# Shaping a nanobody against a RelE/ParE family toxin

The target is a RelE/ParE family toxin from a type II toxin-antitoxin system of Caulobacterales, possibly a single domain of the full protein.

Target sequence: MKVRISAPAAAELAAAVAYLWAENPTAARAVGAAIERAIESLTDFPHRGRSGQFPGTRELPVRNAPYVVIYAVRDEDVLVLRIRHTSRDPSP

The binder is a nanobody, numbered sequentially along its chain rather than by an antibody scheme.

Starting design: QVQLVESGGGLVQAGGSLRLSCAASGFTYLILLMAWYRQAPGKEREWVAAINGYSDSTKYADSVKGRFTISRDNAKNTVYLQMNSLKPEDTAVYYCYVFSRRDYWGQGTQVTVSA

Predicted complex (target, then binder):
């Protein structure tokens, strides 16, 4: 199943990497890779995330990074809607 | 095929200016960060400046703050490094760097600042 990344989510992924880069480039690369691996897994496992806050959304916690991928499974693709830091703006 | 092509290096007197360019092509994944690194003979490669792939947010090494400016042209997938008030200690091979799933490095462009 094809995975698409929304403009807000792309900006959030870039911001996550940039936030860490100045202090620890190795950690920044690792966080970016972890988020992208989580997103890529939705190609094969679109329903692996838990039910999200809003109808039609799902949430996938990122392994080994303090981020959650918020996405929707649509008829022909998966749309990544947001990438949120778990301690910054945690919404039920 | 991913390519990073640097240009704009050369010889300049101290106090002068140069502008480096790096054209990025062939990327199929998000370009999350673009940056410049440099390596002087006998020294380790060091970070110089970085720009966010999706905003104008920038960061600089202390040694270049106020003298160097990183920028990007999203339409051309090109990153620039404007280097002003150049010093002999800025002499190095300058490398374009992109983070998009993994590290990508350009071939380098020589910058030489004469006293």
């Amino acid at each position: 199943m094809k995975v698409r990344i929304s403009a807000p989510a792309a900006a959030e992924l870039a911001a996550a990497v940039a936030y860490l880069w100045a202090e620890n480039p190795t950690a920044a690369r690792a966080v970016g890779a972890a988020i992208e691996r989580a997103i890529e897994s939705l190609t094969d496992f679109p329903h692996r995330g838990r039910s999200g806050q809003f109808p039609g959304t799902r949430e996938l916690p990122v392994r080994n990074a303090p981020y959650v991928v918020i996405y929707a499974v649509r008829d022909e693709d998966v749309l990544v809607l947001r990438i949120r830091h778990t301690s910054r703006d945690p919404s039920p | 095929q991913v390519q990073l092509v640097e240009s704009g290096g050369g010889l300049v007197q101290a106090g002068g200016s140069l502008r480096l360019s790096c054209a990025a092509s062939g990327f199929t994944y998000l370009i999350l960060l673009m940056a410049w690194y440099r390596q002087a003979p006998g020294k380790e490669r060091e970070w110089v400046a970085a720009i966010n792939g999706y905003s104008d947010s920038t960061k600089y090494a202390d040694s270049v703050k106020g003298r160097f400016t990183i920028s990007r042209d999203n339409a051309k997938n090109t990153v620039y490094l404007q280097m002003n008030s150049l010093k002999p200690e800025d002499t190095a091979v300058y490398y374009c760097y992109v983070f998009s799933r993994r590290d990508y490095w350009g071939q380098g462009t020589q910058v030489t600042v004469s006293a």

The site is an alanine-rich helical surface covering the target's A10 to A22 and A28 to E36, with I5 on a strand. All structures and binding effects described here are model predictions, not experimental findings. Each mutant is made from, and compared with, the working design, meaning the best one so far.

## CDR3 and CDR1 against the helices

Q: The binder's F99, in CDR3, rests against the target's V17 and R29. Would the F99Y mutant be predicted to bind less well than the starting design?

A: No, it is predicted to bind better, and F99Y enters the working design. Tyrosine keeps both partners and also reaches the target's W21. Elsewhere, the binder's L30 loses the target's I5, and N52 loses the target's A18 and its hydrogen bond to the A14 backbone. The slightly longer aromatic side chain probably fits well enough to outweigh these losses.

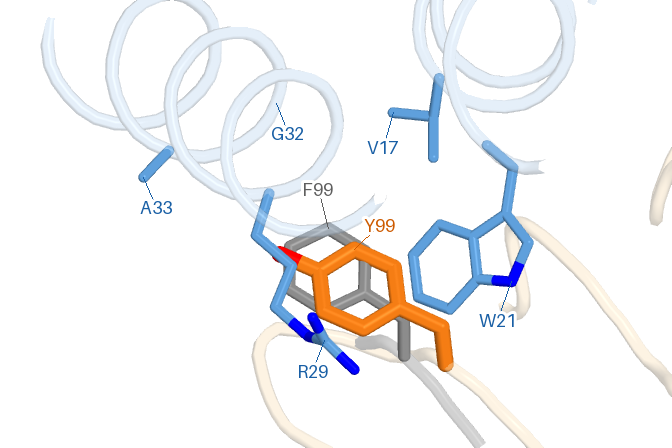
F99Y near the target's V17, W21 and R29, with the old side chain in gray, the new one in orange and target residues in blue. Only one of the repeated predictions is pictured each time, with dashes for its possible hydrogen bonds; only those that persist from model to model count as bonds in the text.

Q: In CDR1, L32 touches the target's L13 and A14, while D103 in CDR3 forms a salt bridge with the target's R29. Imagine a version differing only by L32M and D103V. How would its predicted affinity compare?

A: It would be much lower, and the model finds no convincing complex. Valine cannot form the salt bridge, and methionine is longer and more flexible than leucine. Either replacement could be responsible.

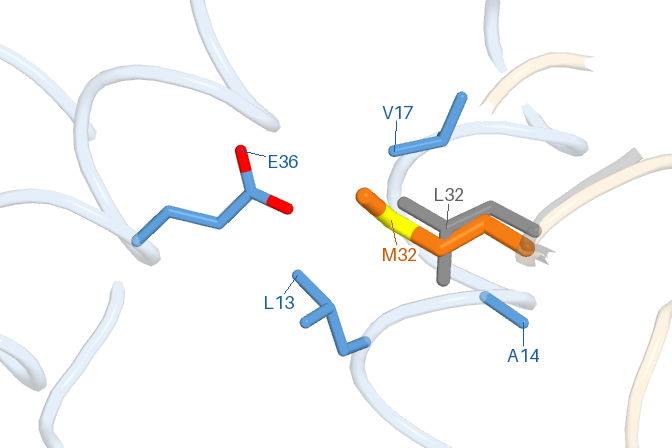
L32M beside the target's L13, A14, V17 and E36.

Q: In the model, does L32Y alone, changing the leucine that lies against the target's L13 and A14, tighten or loosen the complex?

A: It loosens the modelled complex. Tyrosine keeps both contacts and adds a hydrogen bond to the target's E36. The ring may be too bulky for this spot, and a hydrogen bond to an exposed glutamate, already well served by water, may repay little.

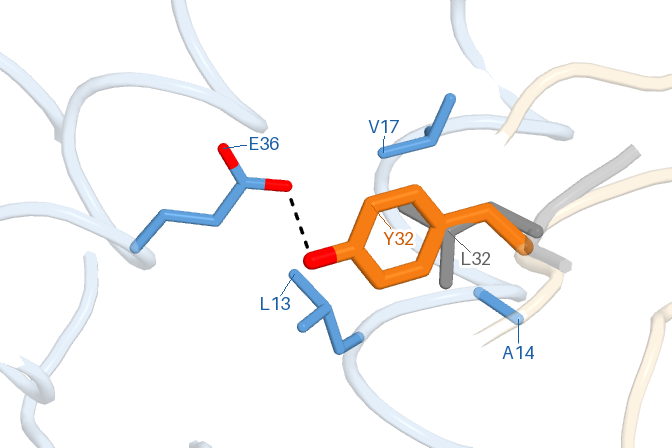
L32Y with the target's L13, A14, V17 and E36.

Q: The binder's Y97, in CDR3, leans on the target's W21. Can I order Y97G without expecting to lose binding?

A: No, binding is predicted to drop sharply, and the nanobody has no reliable placement. Glycine leaves nothing to cover the tryptophan and may also make the base of the loop too flexible.

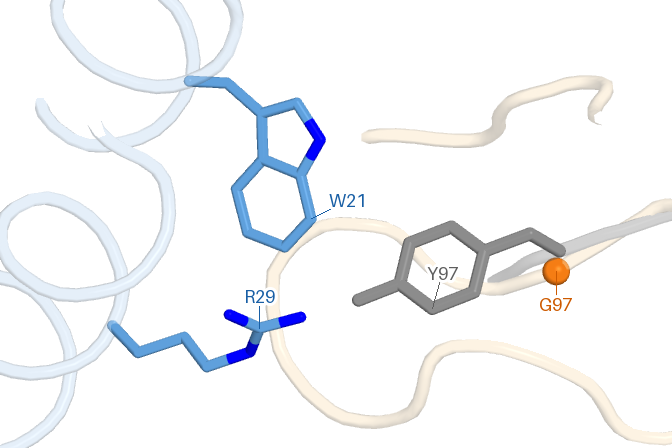
Y97G overlaid on the earlier design's pose, near the target's W21 and R29.

Q: L30 in CDR1 contacts the target's A10. Would the L30D mutant be predicted to bind less well than the working design?

A: Yes, less well. Aspartate only grazes A10. The binder's W47 gains contact with the target's A22, and D103 lies closer against the target's R29, but these do not compensate. A short, charged side chain is probably a poor match for this nonpolar patch.

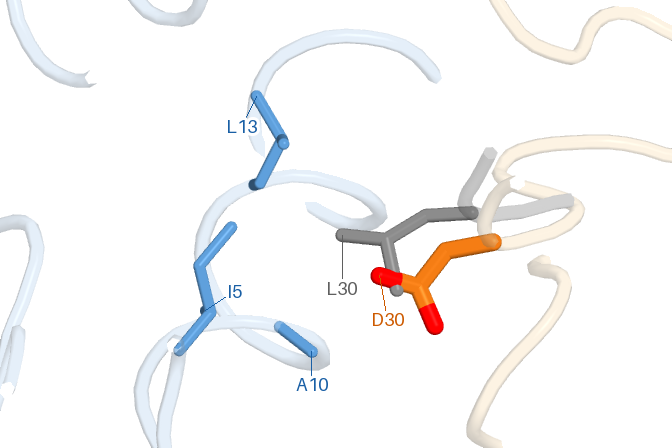
L30D near the target's I5, A10 and L13.

Q: The binder's Y99 sits against the target's V17, W21 and R29. Imagine a version differing only by Y99W. How would its predicted affinity compare?

A: It would be lower. Tryptophan retains W21 and R29 but loses V17. The broader double ring may be unable to settle as deeply as tyrosine does.

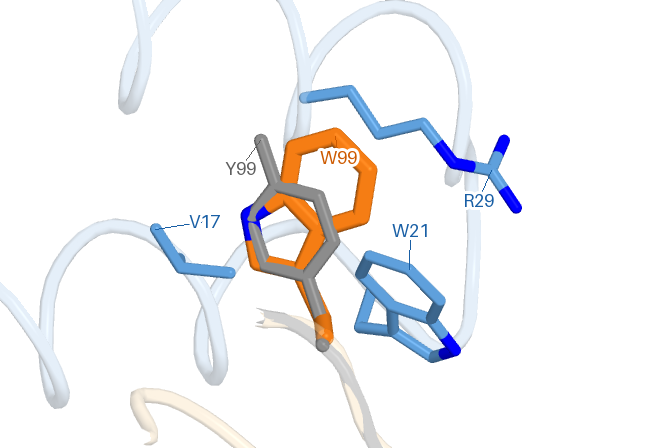
Y99W among the target's V17, W21 and R29.

## CDR2 and its neighbours

Q: K59 in CDR2 only brushes the target's A22. In the model, does K59S tighten or loosen the complex?

A: It tightens the modelled complex, so K59S joins F99Y in the working design. Serine also makes just a glancing contact, while the binder's framework residue W47 now meets A22. Removing the long lysine may let this edge sit closer, although the contacts at position 59 itself do not explain the gain.

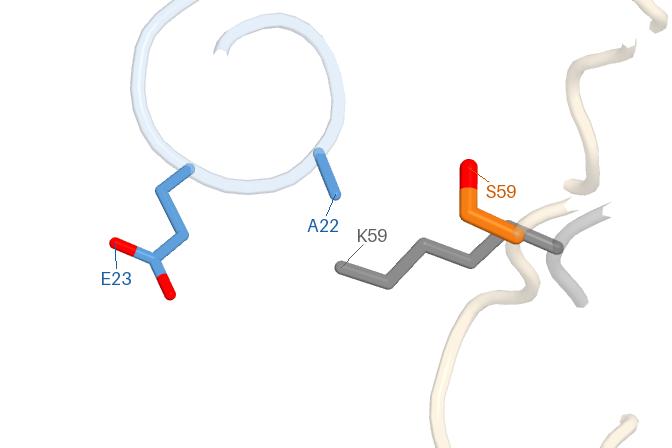
K59S near the target's A22 and E23.

Q: L33 in CDR1 covers the target's A18 and W21, and N52 in CDR2 touches the target's A14. Can I order L33K with N52R and expect binding to hold?

A: No, a steep fall is predicted, with no dependable bound arrangement. Both replacements bring long, positively charged side chains to a largely nonpolar helix face, where burying them is likely to be costly. Their separate effects are unknown.

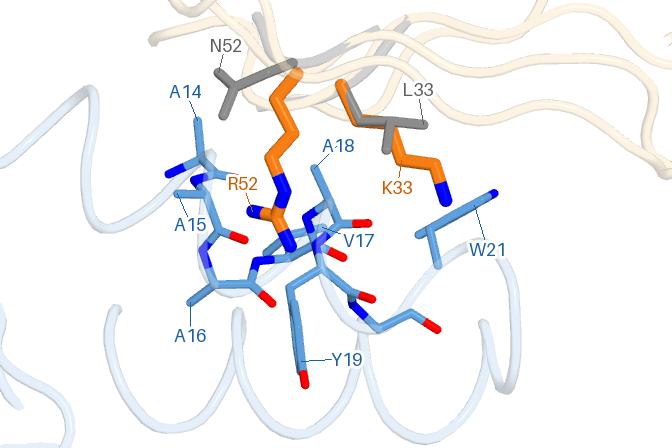
L33K and N52R overlaid on the earlier design's pose, along the target's helix from A14 to W21.

## CDR1 on the nonpolar face

Q: The binder's L32 rests on the target's L13 and A14. Would the L32F mutant be predicted to bind less well than the working design?

A: Yes, far less well, and the model cannot settle on a complex. Phenylalanine is hydrophobic like leucine, so the likely problem is its large, flat shape, as suspected for tyrosine.

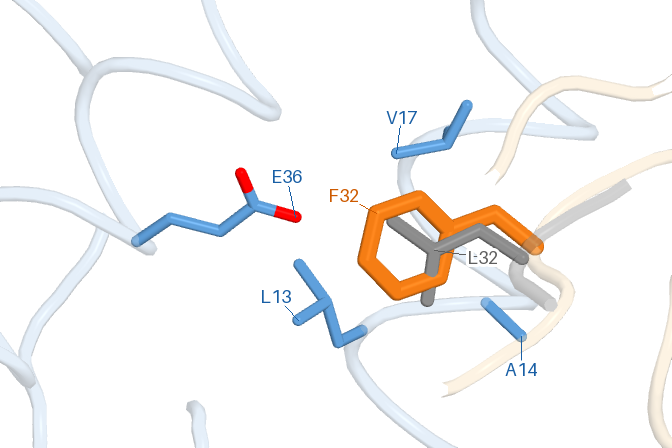
L32F beside the target's L13, A14, V17 and E36.

Q: The binder's L30 touches the target's A10, and L33 meets the target's A18 and W21. Imagine a version carrying L30V and L33N. How would its predicted affinity compare?

A: It would be much lower, with no trustworthy docking. Valine shortens the reach toward A10, and asparagine puts a polar amide against a nonpolar surface. Both are plausible costs, and this mutant cannot separate them.

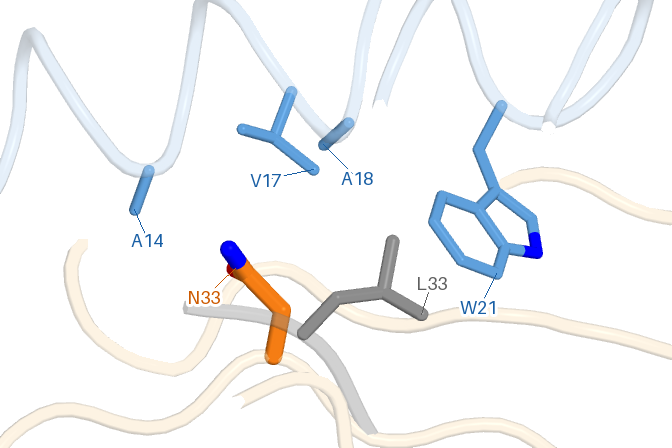
L33N overlaid on the earlier design's pose, with the target's A14, V17, A18 and W21.

Q: The binder's L32 contacts the target's L13 and A14, and its neighbour L33 contacts the target's A18 and W21. In the model, do L32I and L33F together tighten or loosen the complex?

A: They loosen it greatly, leaving the predicted placement uncertain. Both positions stay hydrophobic, which suggests that shape matters here. Either the earlier branching of isoleucine or the bulk of phenylalanine could spoil the fit.

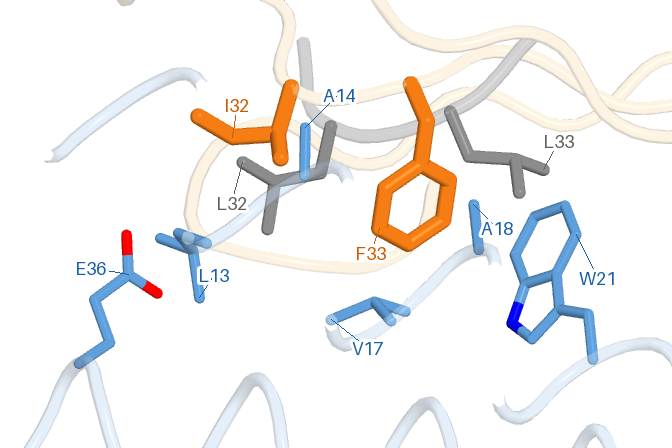
L32I and L33F facing the target's L13, A14, V17, A18 and W21.

Q: Can I order L32G, changing the binder's contact with the target's L13 and A14, without expecting to lose binding?

A: No, predicted binding falls steeply, and no credible complex emerges. Glycine probably leaves a gap and frees the loop to move. Removing bulk seems no more welcome at this position than adding it.

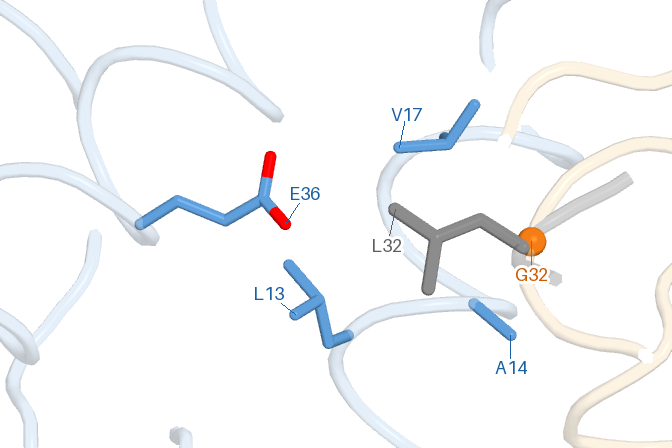
L32G overlaid on the earlier design's pose, near the target's L13, A14, V17 and E36.

## CDR3 around the target's W21, R29 and E36

Q: The binder's D103 pairs its charge with the target's R29. Would the D103W mutant be predicted to bind less well than the working design?

A: Yes, far less well, and the model cannot place it with confidence. Tryptophan can stack against arginine in principle, but here it removes the salt bridge and may also crowd the site.

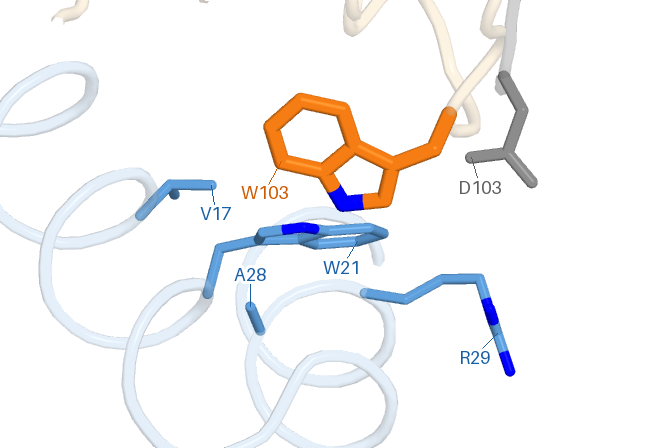
D103W near the target's V17, W21, A28 and R29.

Q: The binder's Y97 lies against the target's W21, and R101 forms salt bridges with the target's E36 and E40. Imagine a version carrying Y97M and R101F. How would its predicted affinity compare?

A: It would be higher, and both replacements join F99Y and K59S in the working design. M97 keeps the W21 contact, while F101 lies across the target's L13, G32 and E36. The binder's R102 takes over a salt bridge to E36, and L30 and N52 regain the target's I5 and A18, respectively. A target glycine leaves room for a ring, so F101 may add nonpolar burial while R102 supplies the charge. Neither replacement is tested alone, so the credit belongs to the pair.

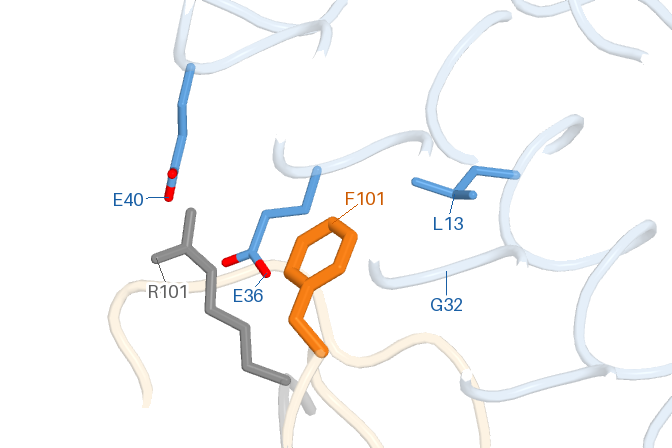
R101F with the target's L13, G32, E36 and E40.

Q: The binder's S59 skims the target's A22, while D103 lies along the target's R29 and forms a salt bridge with it. In the model, do S59G and D103N tighten or loosen the complex?

A: They loosen the modelled complex greatly. G59 has no lasting contact, N103 only brushes the target's W21 and R29, and the binder's F101 slips off the target's G32. Asparagine resembles aspartate without the charge, so the lost salt bridge is a likely cause, although the glycine may contribute.

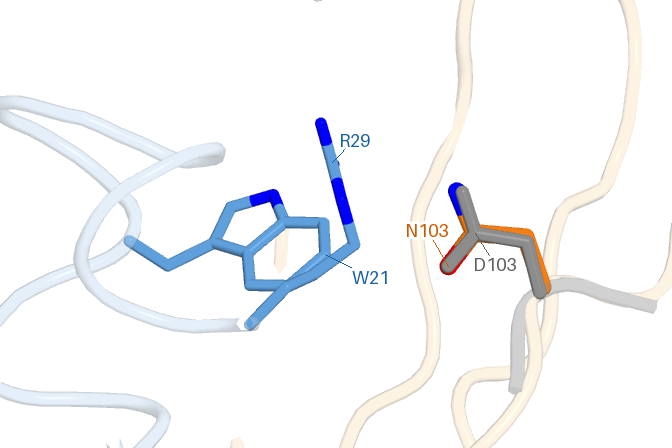
D103N beside the target's W21 and R29.

## CDR1 around the target's V17

Q: The binder's L32 still sits on the target's L13 and A14. Can I order L32V and expect binding to hold?

A: No, binding is predicted to drop. Valine keeps both partners and picks up the target's V17, but the binder's L33 loses its own contact with V17. The shorter side chain may shift the loop, trading one contact for another in a poorer overall fit.

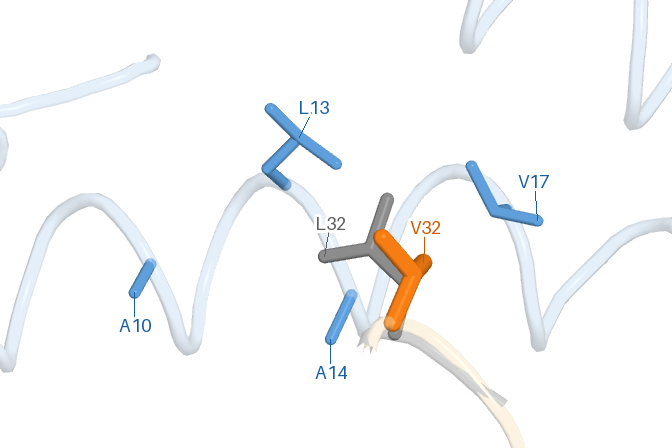
L32V near the target's A10, L13, A14 and V17.

Q: In the working design, L33 spans the target's V17, A18 and W21. Would the L33S mutant be predicted to bind less well?

A: Yes, far less well, with no well-defined complex. Small, polar serine probably leaves this hydrophobic patch uncovered. The result also makes position 33 a plausible contributor to the earlier losses involving lysine and asparagine.

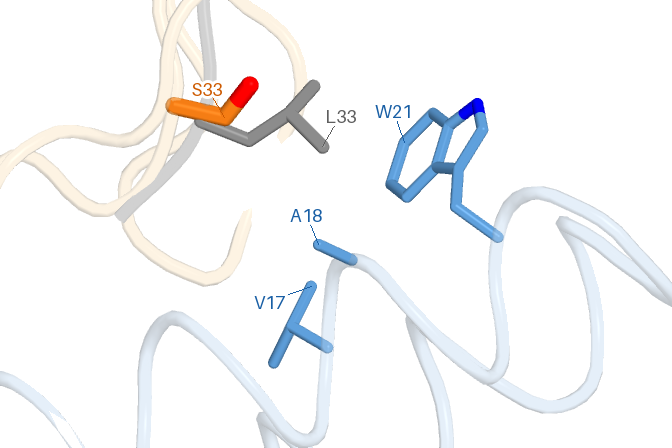
L33S facing the target's V17, A18 and W21.

Q: Imagine instead L33I, at the same binder position against the target's V17, A18 and W21. How would predicted affinity compare?

A: It would be roughly unchanged, and the working design keeps leucine. Isoleucine holds the same partners, although the binder's Y37 loses its hydrogen bond to the target's W21 and R102 loses its salt bridge to the target's E36. An aliphatic side chain of the same size appears sufficient here.

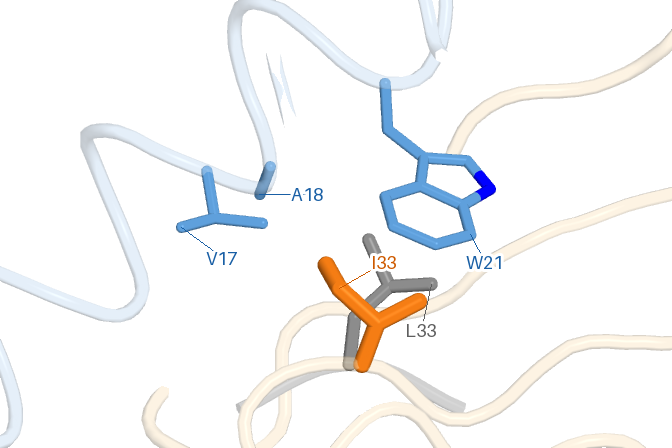
L33I facing the target's V17, A18 and W21.

Q: The binder's L32 touches the target's L13 and A14. With K59S, Y97M and R101F now present, does L32Y tighten or loosen the modelled complex?

A: It loosens it greatly, and this time no reliable placement is found. The predicted penalty is larger than before, perhaps because F101 now occupies space near the target's L13 and E36, where the tyrosine previously reached.

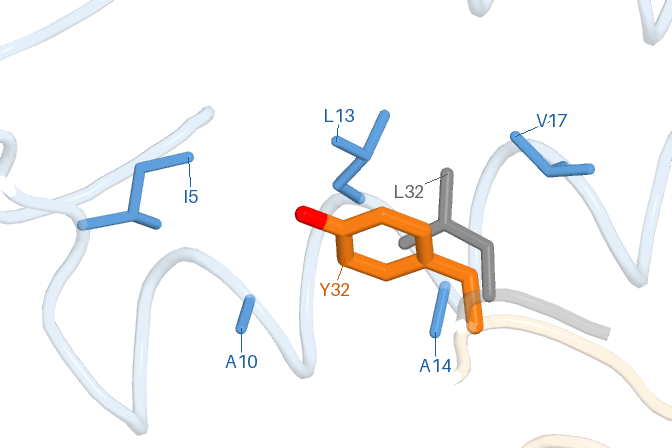
L32Y near the target's I5, A10, L13, A14 and V17.

## What this target wants from a binder

The best design overall carries K59S, Y97M, F99Y and R101F. It is predicted to bind far better than the starting design, with a confidently modelled interface.

Final design: QVQLVESGGGLVQAGGSLRLSCAASGFTYLILLMAWYRQAPGKEREWVAAINGYSDSTSYADSVKGRFTISRDNAKNTVYLQMNSLKPEDTAVYYCMVYSFRDYWGQGTQVTVSA

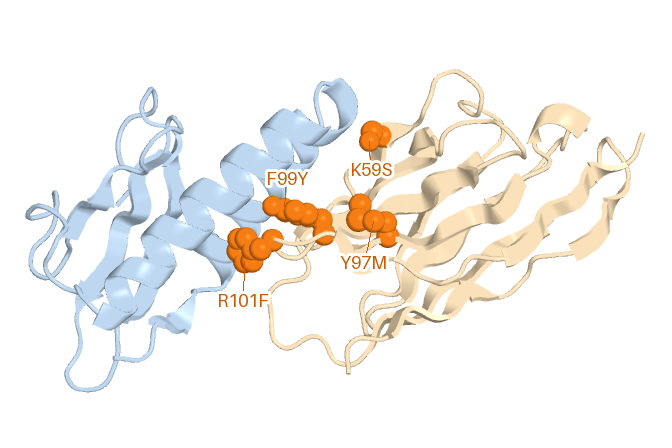
The whole final complex, with the target in pale blue, the binder in pale orange and side chains that differ from the start as orange spheres.

The predictions favor medium-sized aliphatic side chains in CDR1. The binder's L30 covers the target's I5 and A10, and L32 fits the target's L13 and A14 better than any alternative tried. Position 33 suits leucine or isoleucine against the target's V17, A18 and W21.

In CDR3, they favor tyrosine at 99 against the target's V17, W21 and R29, along with the pairing of M97 on the target's W21 and F101 over the target's G32. Charge is useful where it has a partner, with the binder's D103 meeting the target's R29 and R102 meeting the target's E36.

Serine is preferred to lysine at binder position 59. Nearby, the binder's N52 and Y54 cover the helix alanines, W47 meets the target's A22 and Y37 hydrogen-bonds to the target's W21, though none of these is tested alone.

The predictions argue against charged or small polar residues at the binder's positions 30 and 33, rings or shortened side chains at 32, glycine at 97, tryptophan at 99 and loss of the acid at 103.